Designing an antibody against a pyridoxamine 5'-phosphate oxidase family protein

A threonine on a helix, surrounded by heavy-chain side chains, marks the site where an antibody Fv meets its target, a pyridoxamine 5'-phosphate oxidase family protein from Rhodospirillales. All structures and outcomes here are model predictions, untested by experiment.

Target sequence: MAFSQQIKDLIFNAHKDHCVCMLATVGDDGPNISPKGSVIIYDDEHLAYWERSKKAALKNVQNDNRVVVMYSNKALAEGGGLDLPGGIIRFYGTAEIHERGEFRDKVRTMLQEREIDHEGAEEGFAVLIKLDRAVDMRGKPVN

Starting design: VH: QVQLQESGPGLVKPSQTLSLTCSFSGFKSSTSPYWWGWIRQPSGKGLEWLAYIAYNGITIYNPSLKSRLTISKDTSKNQVSLKITSVTAADTAVYFCARMDPWTPDYWGQGTLVTVSS VL: DIQMTQSTSSLSASVGDRVTITCRASQRIYNHLAWYQQKPGKAVKLLIYYADKLQSGVPSRFSGSGSGTDYTLTISSLQQEDFATYFCQQDYTATWTFGQGTKLEIK

Predicted starting complex, target first:
């Protein structure tokens, strides 16, 4: 099973479409949720995102690497031409931080210009998420 | 129809800079962001990746050659260029350019032979 | 650096044969593997991407399979035009590496 190109494009364009993905992490101080404008589908078993702010989400992942990424697109929930109930995808997995090396380099090539132009972007880390599952709002696999 | 064509000097003397240009045309989705790369093949040998440039301008170089390579893109001319400094006989090869979509080279040029000789 | 190994450098076969070419990665590459065909004087042609997806315009007698570190290109019924050199390539990380190539020759 594989992610369709339409799903890959939705995630790649999430920030541009005003549907930025939300990253949920587990921390000592409780859960955290933050927008991540750089989420991509790296392959059928991985997501990636660029971590430039290095705040609570990074701290949490360093201690407990369980994460959820949610995509939510109201236009698709209202019959936008793709069969995705509620316009929602949840990606469950475990995060791996790459401060240097070839995974970091490859993820950097996928960043949109707005992400490259942000302060601190050159010092960012790539975070790979090994997926356990990716599901719609009913729990049905989207891949 | 997608077309990629390499242009190079044919013959270059040792220690000089080798300059290559790739012209591209005929892409069905001409505004899609593509990556562009260079690969070479010495006579009777395997393929060696040299460099690519991503749609966002990030450049990636083969680490064994990194200090000698420069890749650049001129979108107004539909061209990608590669420079290799301080060439030696080991740089004699057929040089290919390729498009990637996004990470897999899906269209290649026919290649241009560059010989490094006195 | 991920090394790609094609253990067979040349292979002889007849028209109509089923041919299998193998490629091994030095680590897991999660199907980030492509197969290419090279003929003298011609542009290199992508056959298979993402391990098992057939590139547009490539005849259906070509197929890819495998997972983990071990991948295979299969030609189900060899044709005269299939005599060429075949390379695998990984793009799992930023550094691409190619297999050494397997030359397919007419018996």
């Amino acid at each position: 099973m594989a992610f369709s190109q339409q799903i890959k494009d939705l995630i790649f364009n999430a920030h541009k479409d005003h549907c930025v993905c939300m990253l949920a992490t587990v921390g000592d101080d409780g859960p955290n949720i933050s927008p991540k404008g750089s989420v991509i589908i790296y392959d059928d078993e991985h997501l990636a995102y660029w971590e430039r702010s290095k705040k609570a989400a990074l701290k949490n992942v360093q201690n407990d690497n369980r994460v959820v990424v949610m995509y939510s697109n109201k236009a698709l929930a209202e019959g936008g031409g793709l069969d995705l109930p509620g316009g929602i995808i949840r990606f469950y997995g475990t995060a791996e931080i790459h401060e240097r090396g070839e995974f970091r380099d490859k993820v950097r090539t996928m960043l949109q210009e707005r992400e490259i132009d942000h302060e601190g972007a050159e010092e960012g880390f790539a975070v790979l998420i090994k997926l356990d599952r990716a599901v719609d709002m009913r729990g049905k696999p989207v891949n | 129809q997608v077309q990629l064509q390499e242009s190079g000097p044919g013959l270059v003397k040792p220690s000089q800079t080798l300059s290559l240009t790739c012209s591209f045309s005929g892409f069905k989705s001409s505004t899609s962001p593509y990556w562009w790369g260079w690969i070479r093949q010495p006579s009777g040998k395997g393929l060696e990746w040299l460099a690519y440039i991503a749609y966002n301008g990030i450049t990636i170089y083969n680490p064994s050659l990194k200090s000698r390579l420069t890749i650049s893109k001129d979108t107004s001319k539909n061209q990608v260029s590669l420079k290799i400094t301080s060439v030696t006989a080991a740089d004699t090869a057929v040089y290919f350019c390729a498009r990637m979509d996004p990470w897999t080279p899906d269209y290649w040029g026919q290649g241009t032979l560059v010989t490094v000789s006195s | 650096d991920i090394q790609m190994t094609q253990s067979t450098s040349s292979l002889s076969a007849s028209v109509g044969d089923r041919v299998t070419i193998t490629c091994r990665a030095s680590q897991r590459i999660y199907n980030h593997l492509a197969w290419y065909q090279q003929k003298p004087g011609k542009a290199v042609k992508l056959l298979i991407y993402y391990a098992d997806k057939l590139q547009s315009g490539v005849p259906s007698r070509f197929s890819g399979s495998g997972s983990g570190t071990d991948y295979t290109l299969t030609i189900s019924s060899l044709q005269q035009e299939d005599f060429a050199t075949y390379f695998c390539q990984q793009d799992y990380t930023a550094t691409w590496t190619f297999g050494q190539g397997t030359k397919l020759e007419i018996k």

Numbering is sequential along each chain. Antibody residues are marked heavy or light, and all others, including that threonine, Thr109, belong to the target. Each candidate is made from the best design so far, the template, and compared with it.

What does heavy Asn56Asp do to the starting design? It is predicted to be strongly deleterious. In the template, this CDR-H2 asparagine rests on Thr109 and hydrogen-bonds to the backbone of Arg108, Thr109 and Leu111. Aspartate has a similar shape but cannot donate hydrogen bonds, and its charge would suit backbone carbonyls poorly. That explanation is an inference, since the candidate cannot be placed reliably on the target.

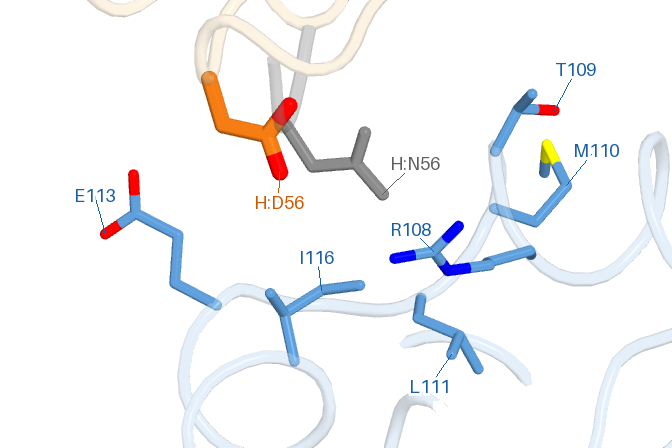
Heavy Asn56Asp overlaid on the template's pose, with the old side chain gray, the new one orange, and target residues including Arg108, Thr109 and Leu111 blue. Each close-up shows one of several predicted models, with close polar atoms joined by dashes; the text goes by what most predictions agree on, which may be fewer bonds.

How does light Thr95Pro fare? It scores far below the template. The CDR-L3 threonine hydrogen-bonds to Glu102, whereas the proline candidate has no dependable binding geometry. Proline lacks both the hydroxyl and the backbone NH, and may also bend the loop.

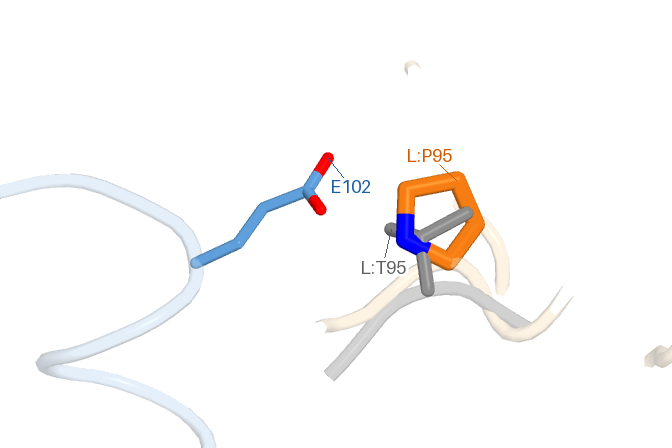
Light Thr95Pro overlaid on the template's pose beside target Glu102.

What follows from heavy Asn56Phe + heavy Trp103Phe + light Tyr30Asn? The candidate is predicted to bind much worse, and no convincing complex emerges. It removes the backbone-binding amide, shrinks the CDR-H3 ring lying against Tyr42, Lys106 and Met110, and replaces the CDR-L1 ring touching Glu45 and His46. Losing heavy Asn56 may be enough, but the three effects cannot be separated.

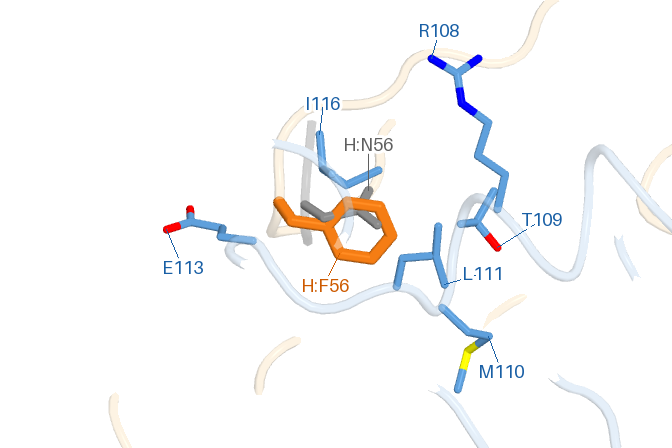
Heavy Asn56Phe overlaid on the template's pose near target Arg108, Thr109 and Leu111.

Does heavy Ile58Val change anything? It is predicted to be neutral, so the template stays. Valine reaches Arg108, Thr109 and Ile116 just as isoleucine does, which suggests that the extra carbon is dispensable.

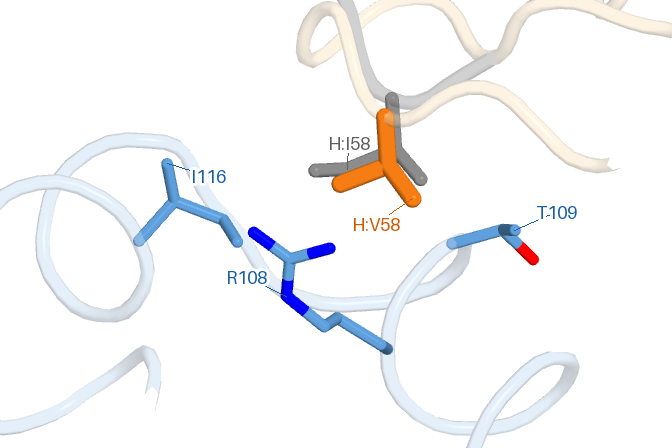
Heavy Ile58Val with target Arg108, Thr109 and Ile116.

What about heavy Tyr55Phe + heavy Trp103Ile? The pair scores about level with the template and is not kept. Heavy Phe55 gives up the tyrosine's hydrogen bonds to the Met110 and Leu111 backbone and leans on Phe12 and Met110. Heavy Ile103 still touches Lys106 but loses Tyr42 and Met110. A gain at one position could be masking a loss at the other.

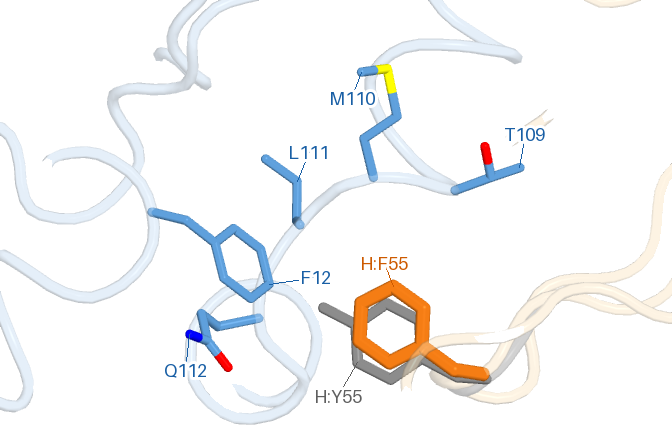
Heavy Tyr55Phe with target Phe12, Met110 and Leu111.

How does heavy Trp35Phe + heavy Tyr55Phe compare? It is predicted to bind better and becomes the template. Heavy Phe35, in CDR-H1, keeps the tryptophan's contacts with Thr109 and Met110, while heavy Phe55 trades backbone hydrogen bonds for packing against Met110 and Gln112. Elsewhere, new hydrogen bonds link heavy Trp103 to Thr109 and the light Tyr92 backbone to Lys106. This comparison alone credits neither mutation individually.

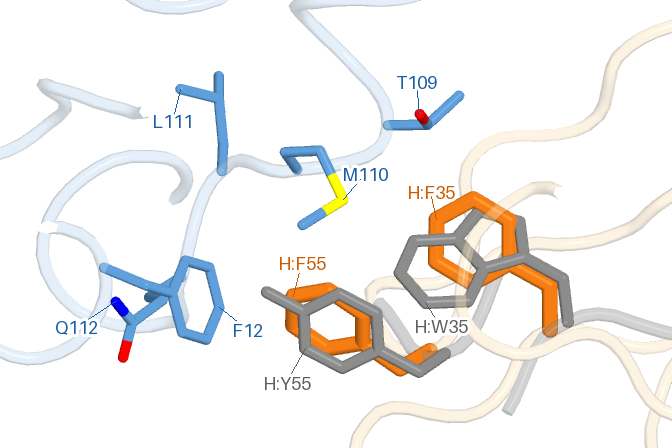
Heavy Trp35Phe + heavy Tyr55Phe with target Thr109, Met110 and Gln112.

What comes of light Arg28Lys + light Tyr30Phe + light Thr93Ile? The set is computed to be neutral and is left behind. Light Lys28 loses a glancing contact with Glu45, and light Phe30 only grazes Glu45, where tyrosine lay against both it and His46. Light Ile93 stays against Glu102 and Phe103 without the threonine's hydrogen bond. Gains elsewhere, including a salt bridge from light Lys53 to Asp44, may offset these losses.

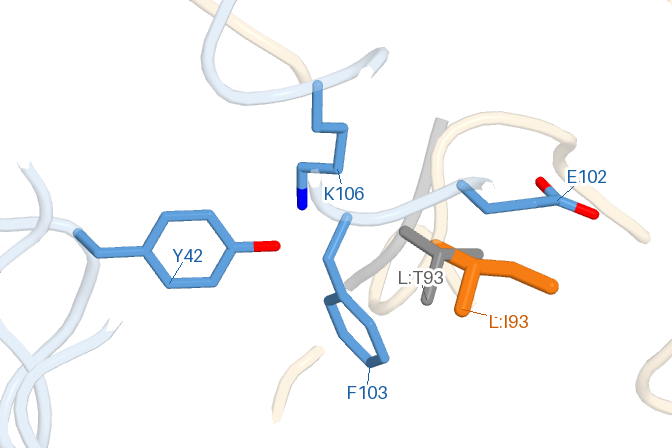
Light Thr93Ile with target Glu102 and Phe103.

Does shifting a side-chain branch with heavy Ile60Leu matter? It is expected to make little difference, and isoleucine stays. Both isomers touch Asp105 and Thr109, so either shape seems acceptable here. Added contacts elsewhere, such as light Tyr30 with Lys130, bring no evident advantage.

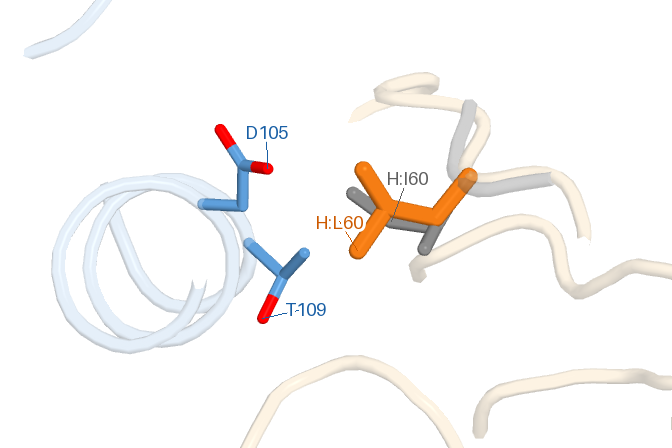
Heavy Ile60Leu with target Asp105 and Thr109.

What happens with heavy Ser32Gly + heavy Ile58Val + light Thr93Ile? The combination is computed to be favorable, and all three mutations enter the template. Heavy position 32 has no lasting target contact before or after. Heavy Val58 keeps Arg108 and Thr109 but loses Ile116, and light Ile93 again keeps its packing while giving up the hydrogen bond to Glu102. That glutamate gains a hydrogen bond from the light Ala94 backbone and contact with light Thr95, and no longer sits near the like charge of light Asp1. Similar shifts accompanied light Thr93Ile in the earlier neutral set, so the contacts do not fully explain the gain. Glycine may let CDR-H1 settle differently.

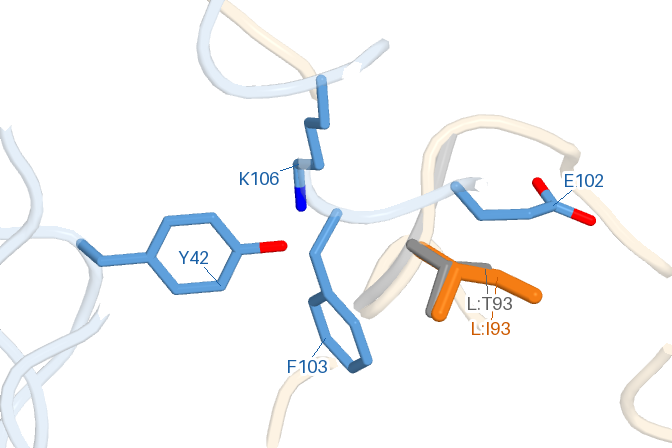
Light Thr93Ile among target Tyr42, Glu102, Phe103 and Lys106.

How do the polar replacements heavy Val58Glu + light Ile93Gln perform? They are expected to hurt badly, and the model finds no trustworthy arrangement for the complex. Heavy Val58 lay against Arg108 and Thr109, and light Ile93 against Glu102 and Phe103. Charged target residues also offer carbon surfaces, so a nonpolar partner may suit one or both spots better than a polar one.

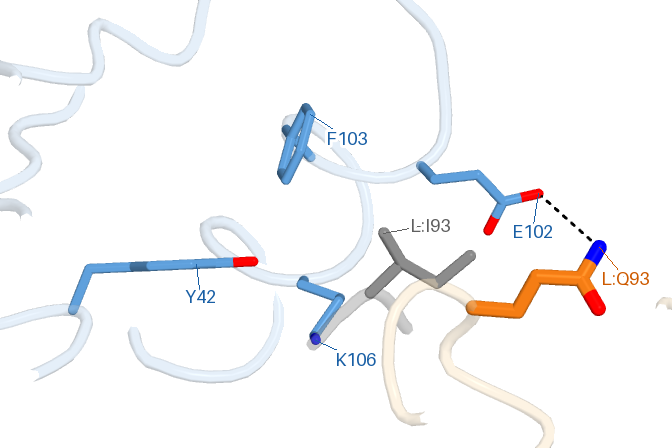
Light Ile93Gln with target Glu102 and Phe103.

What is the effect of heavy Phe55Gly + light Tyr92Asp? It is computed to be highly unfavorable, leaving the binding mode uncertain. The heavy ring covered Met110 and Gln112, and the light ring Tyr42 and Phe103. Both are gone, and aspartate brings negative charge toward an already acidic region. Either mutation could account for the drop.

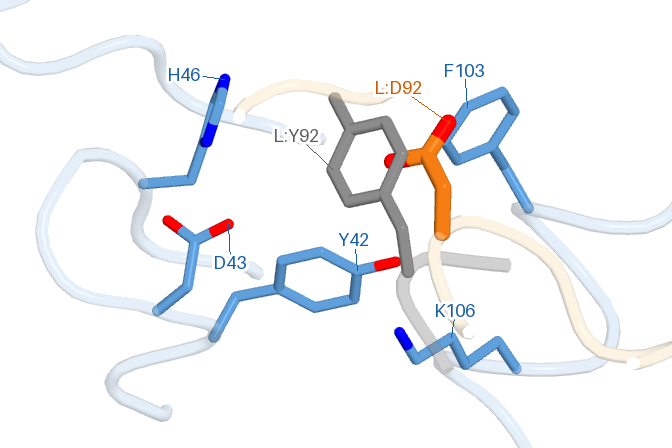
Light Tyr92Asp with target Tyr42, Asp43 and Phe103.

What if heavy Phe35Trp restores the original residue? This is predicted to be beneficial and is carried forward. Tryptophan keeps the contacts with Thr109 and Met110, reaches Lys106, and hydrogen-bonds to Thr109, as a phenyl ring cannot. Heavy Thr31 now hydrogen-bonds to Asp9 and, through its backbone, to Asn13, while heavy Asn56 loses its bond to the Thr109 backbone. Heavy Trp103 leaves Tyr42 and Lys106 for Gln5, Lys8, Phe12, Ile40 and the Ile41 backbone. The earlier paired gain may therefore have come from heavy Tyr55Phe, although the template has changed since.

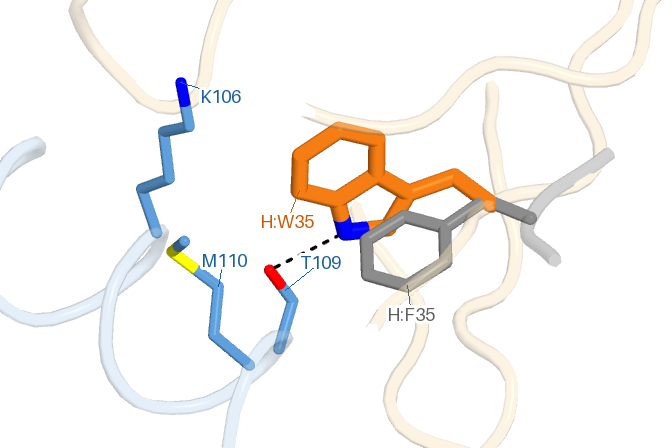
Heavy Phe35Trp with target Lys106, Thr109 and Met110.

Where does heavy Val58Ile + heavy Trp103Ile + light Asp91Gln land? It scores far below the template and yields no credible docked structure. Isoleucine was acceptable at heavy 58 before, so suspicion falls on the other mutations. Heavy Trp103Ile appeared in a neutral pair, but the tryptophan may matter more in its new place by Phe12 and Ile40. Replacing light Asp91 could also disturb its backbone hydrogen bond to Lys106.

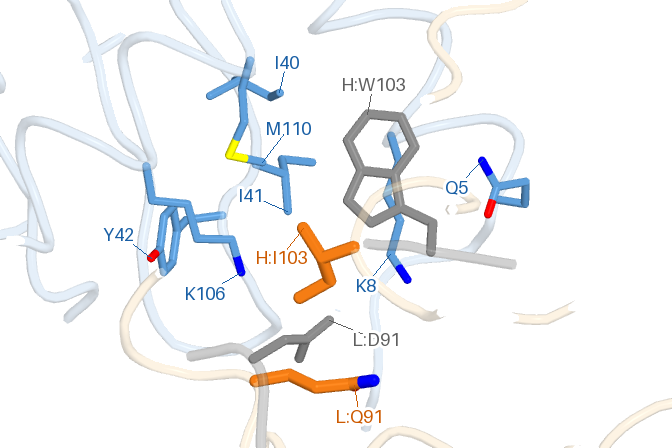
Heavy Trp103Ile + light Asp91Gln overlaid on the template's pose near target Ile40, Tyr42 and Lys106.

How does the design respond to heavy Tyr52Leu? It is predicted to bind far worse. The CDR-H2 tyrosine sits against Thr109, which leucine hardly reaches. Heavy Thr31 loses Asp9 and Asn13, while heavy Trp103 regains Lys106 and Met110, suggesting that the tyrosine ring helps position the neighboring loops.

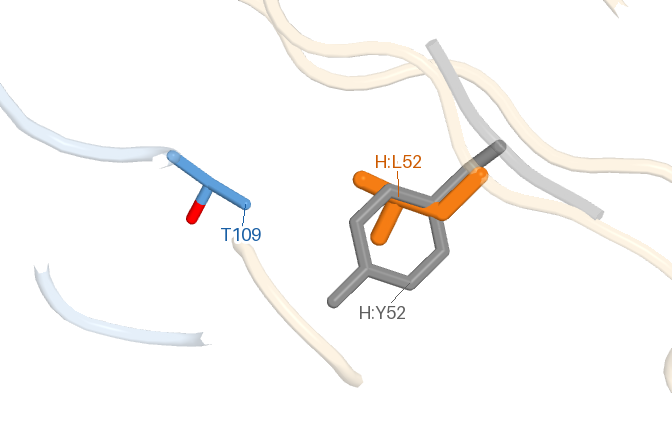
Heavy Tyr52Leu with target Thr109.

What does light Ile93Phe bring? It is predicted to be deleterious, so isoleucine remains. Phenylalanine touches the same Glu102 and Phe103, yet heavy Thr31 again parts from Asp9 and Asn13, and heavy Trp103 regains Tyr42 and Lys106. The larger ring may shift how the whole Fv sits.

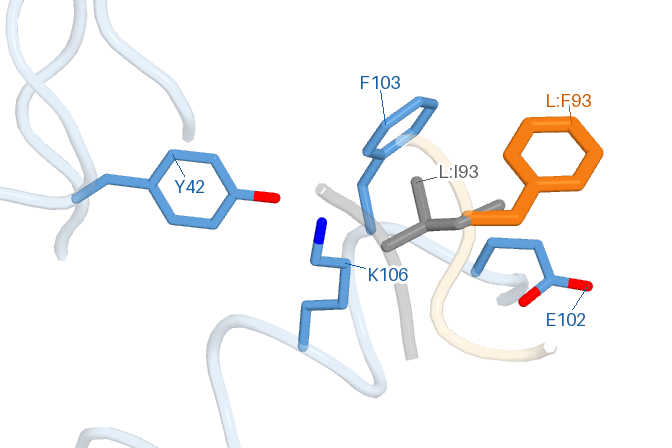
Light Ile93Phe with target Glu102 and Phe103.

The best design overall is the template produced by heavy Phe35Trp. It differs from the start by heavy Ser32Gly + heavy Tyr55Phe + heavy Ile58Val + light Thr93Ile, is predicted to bind far better, and has a confidently modelled interface.

Final design: VH: QVQLQESGPGLVKPSQTLSLTCSFSGFKSSTGPYWWGWIRQPSGKGLEWLAYIAFNGVTIYNPSLKSRLTISKDTSKNQVSLKITSVTAADTAVYFCARMDPWTPDYWGQGTLVTVSS VL: DIQMTQSTSSLSASVGDRVTITCRASQRIYNHLAWYQQKPGKAVKLLIYYADKLQSGVPSRFSGSGSGTDYTLTISSLQQEDFATYFCQQDYIATWTFGQGTKLEIK

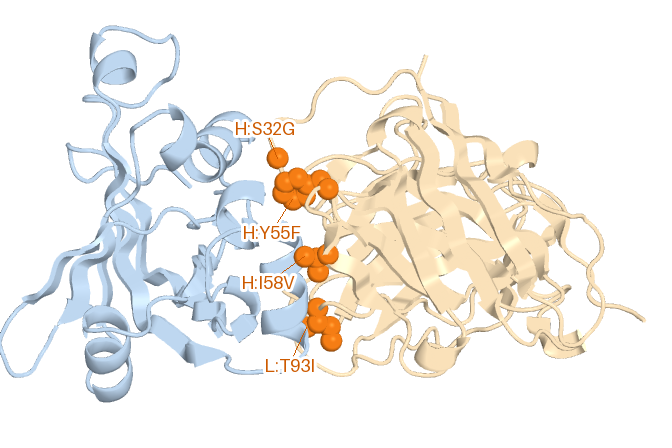
The whole final complex, with the target pale blue, the antibody pale orange, and side chains that differ from the start as orange spheres.

On this target, the predictions favor surrounding Thr109 and Met110 with aromatic rings: tryptophan at heavy 35, tyrosine at heavy 52 and probably phenylalanine at heavy 55. Beside them, heavy Asn56 supplies an amide for the target backbone, and aliphatic side chains suit heavy 58 and 60. Heavy Thr31 and heavy Trp103 extend the interface to the helix bearing Asp9 and Phe12, in a design with glycine at heavy 32.

Around Tyr42, Glu102 and Phe103, the favored arrangement has tyrosine at light 92, a medium-sized branched residue such as isoleucine at light 93, and a hydrogen-bonding threonine at light 95. Light His32 and light Tyr50 meet Asp43 and Asp44, though neither was varied. The predictions argue most directly against aspartate at heavy 56, leucine at heavy 52, proline at light 95 and phenylalanine at light 93. With less certainty, because the mutations came in groups, they also discourage acidic residues at heavy 58 or light 92 and removal of the ring at heavy 55 or heavy 103.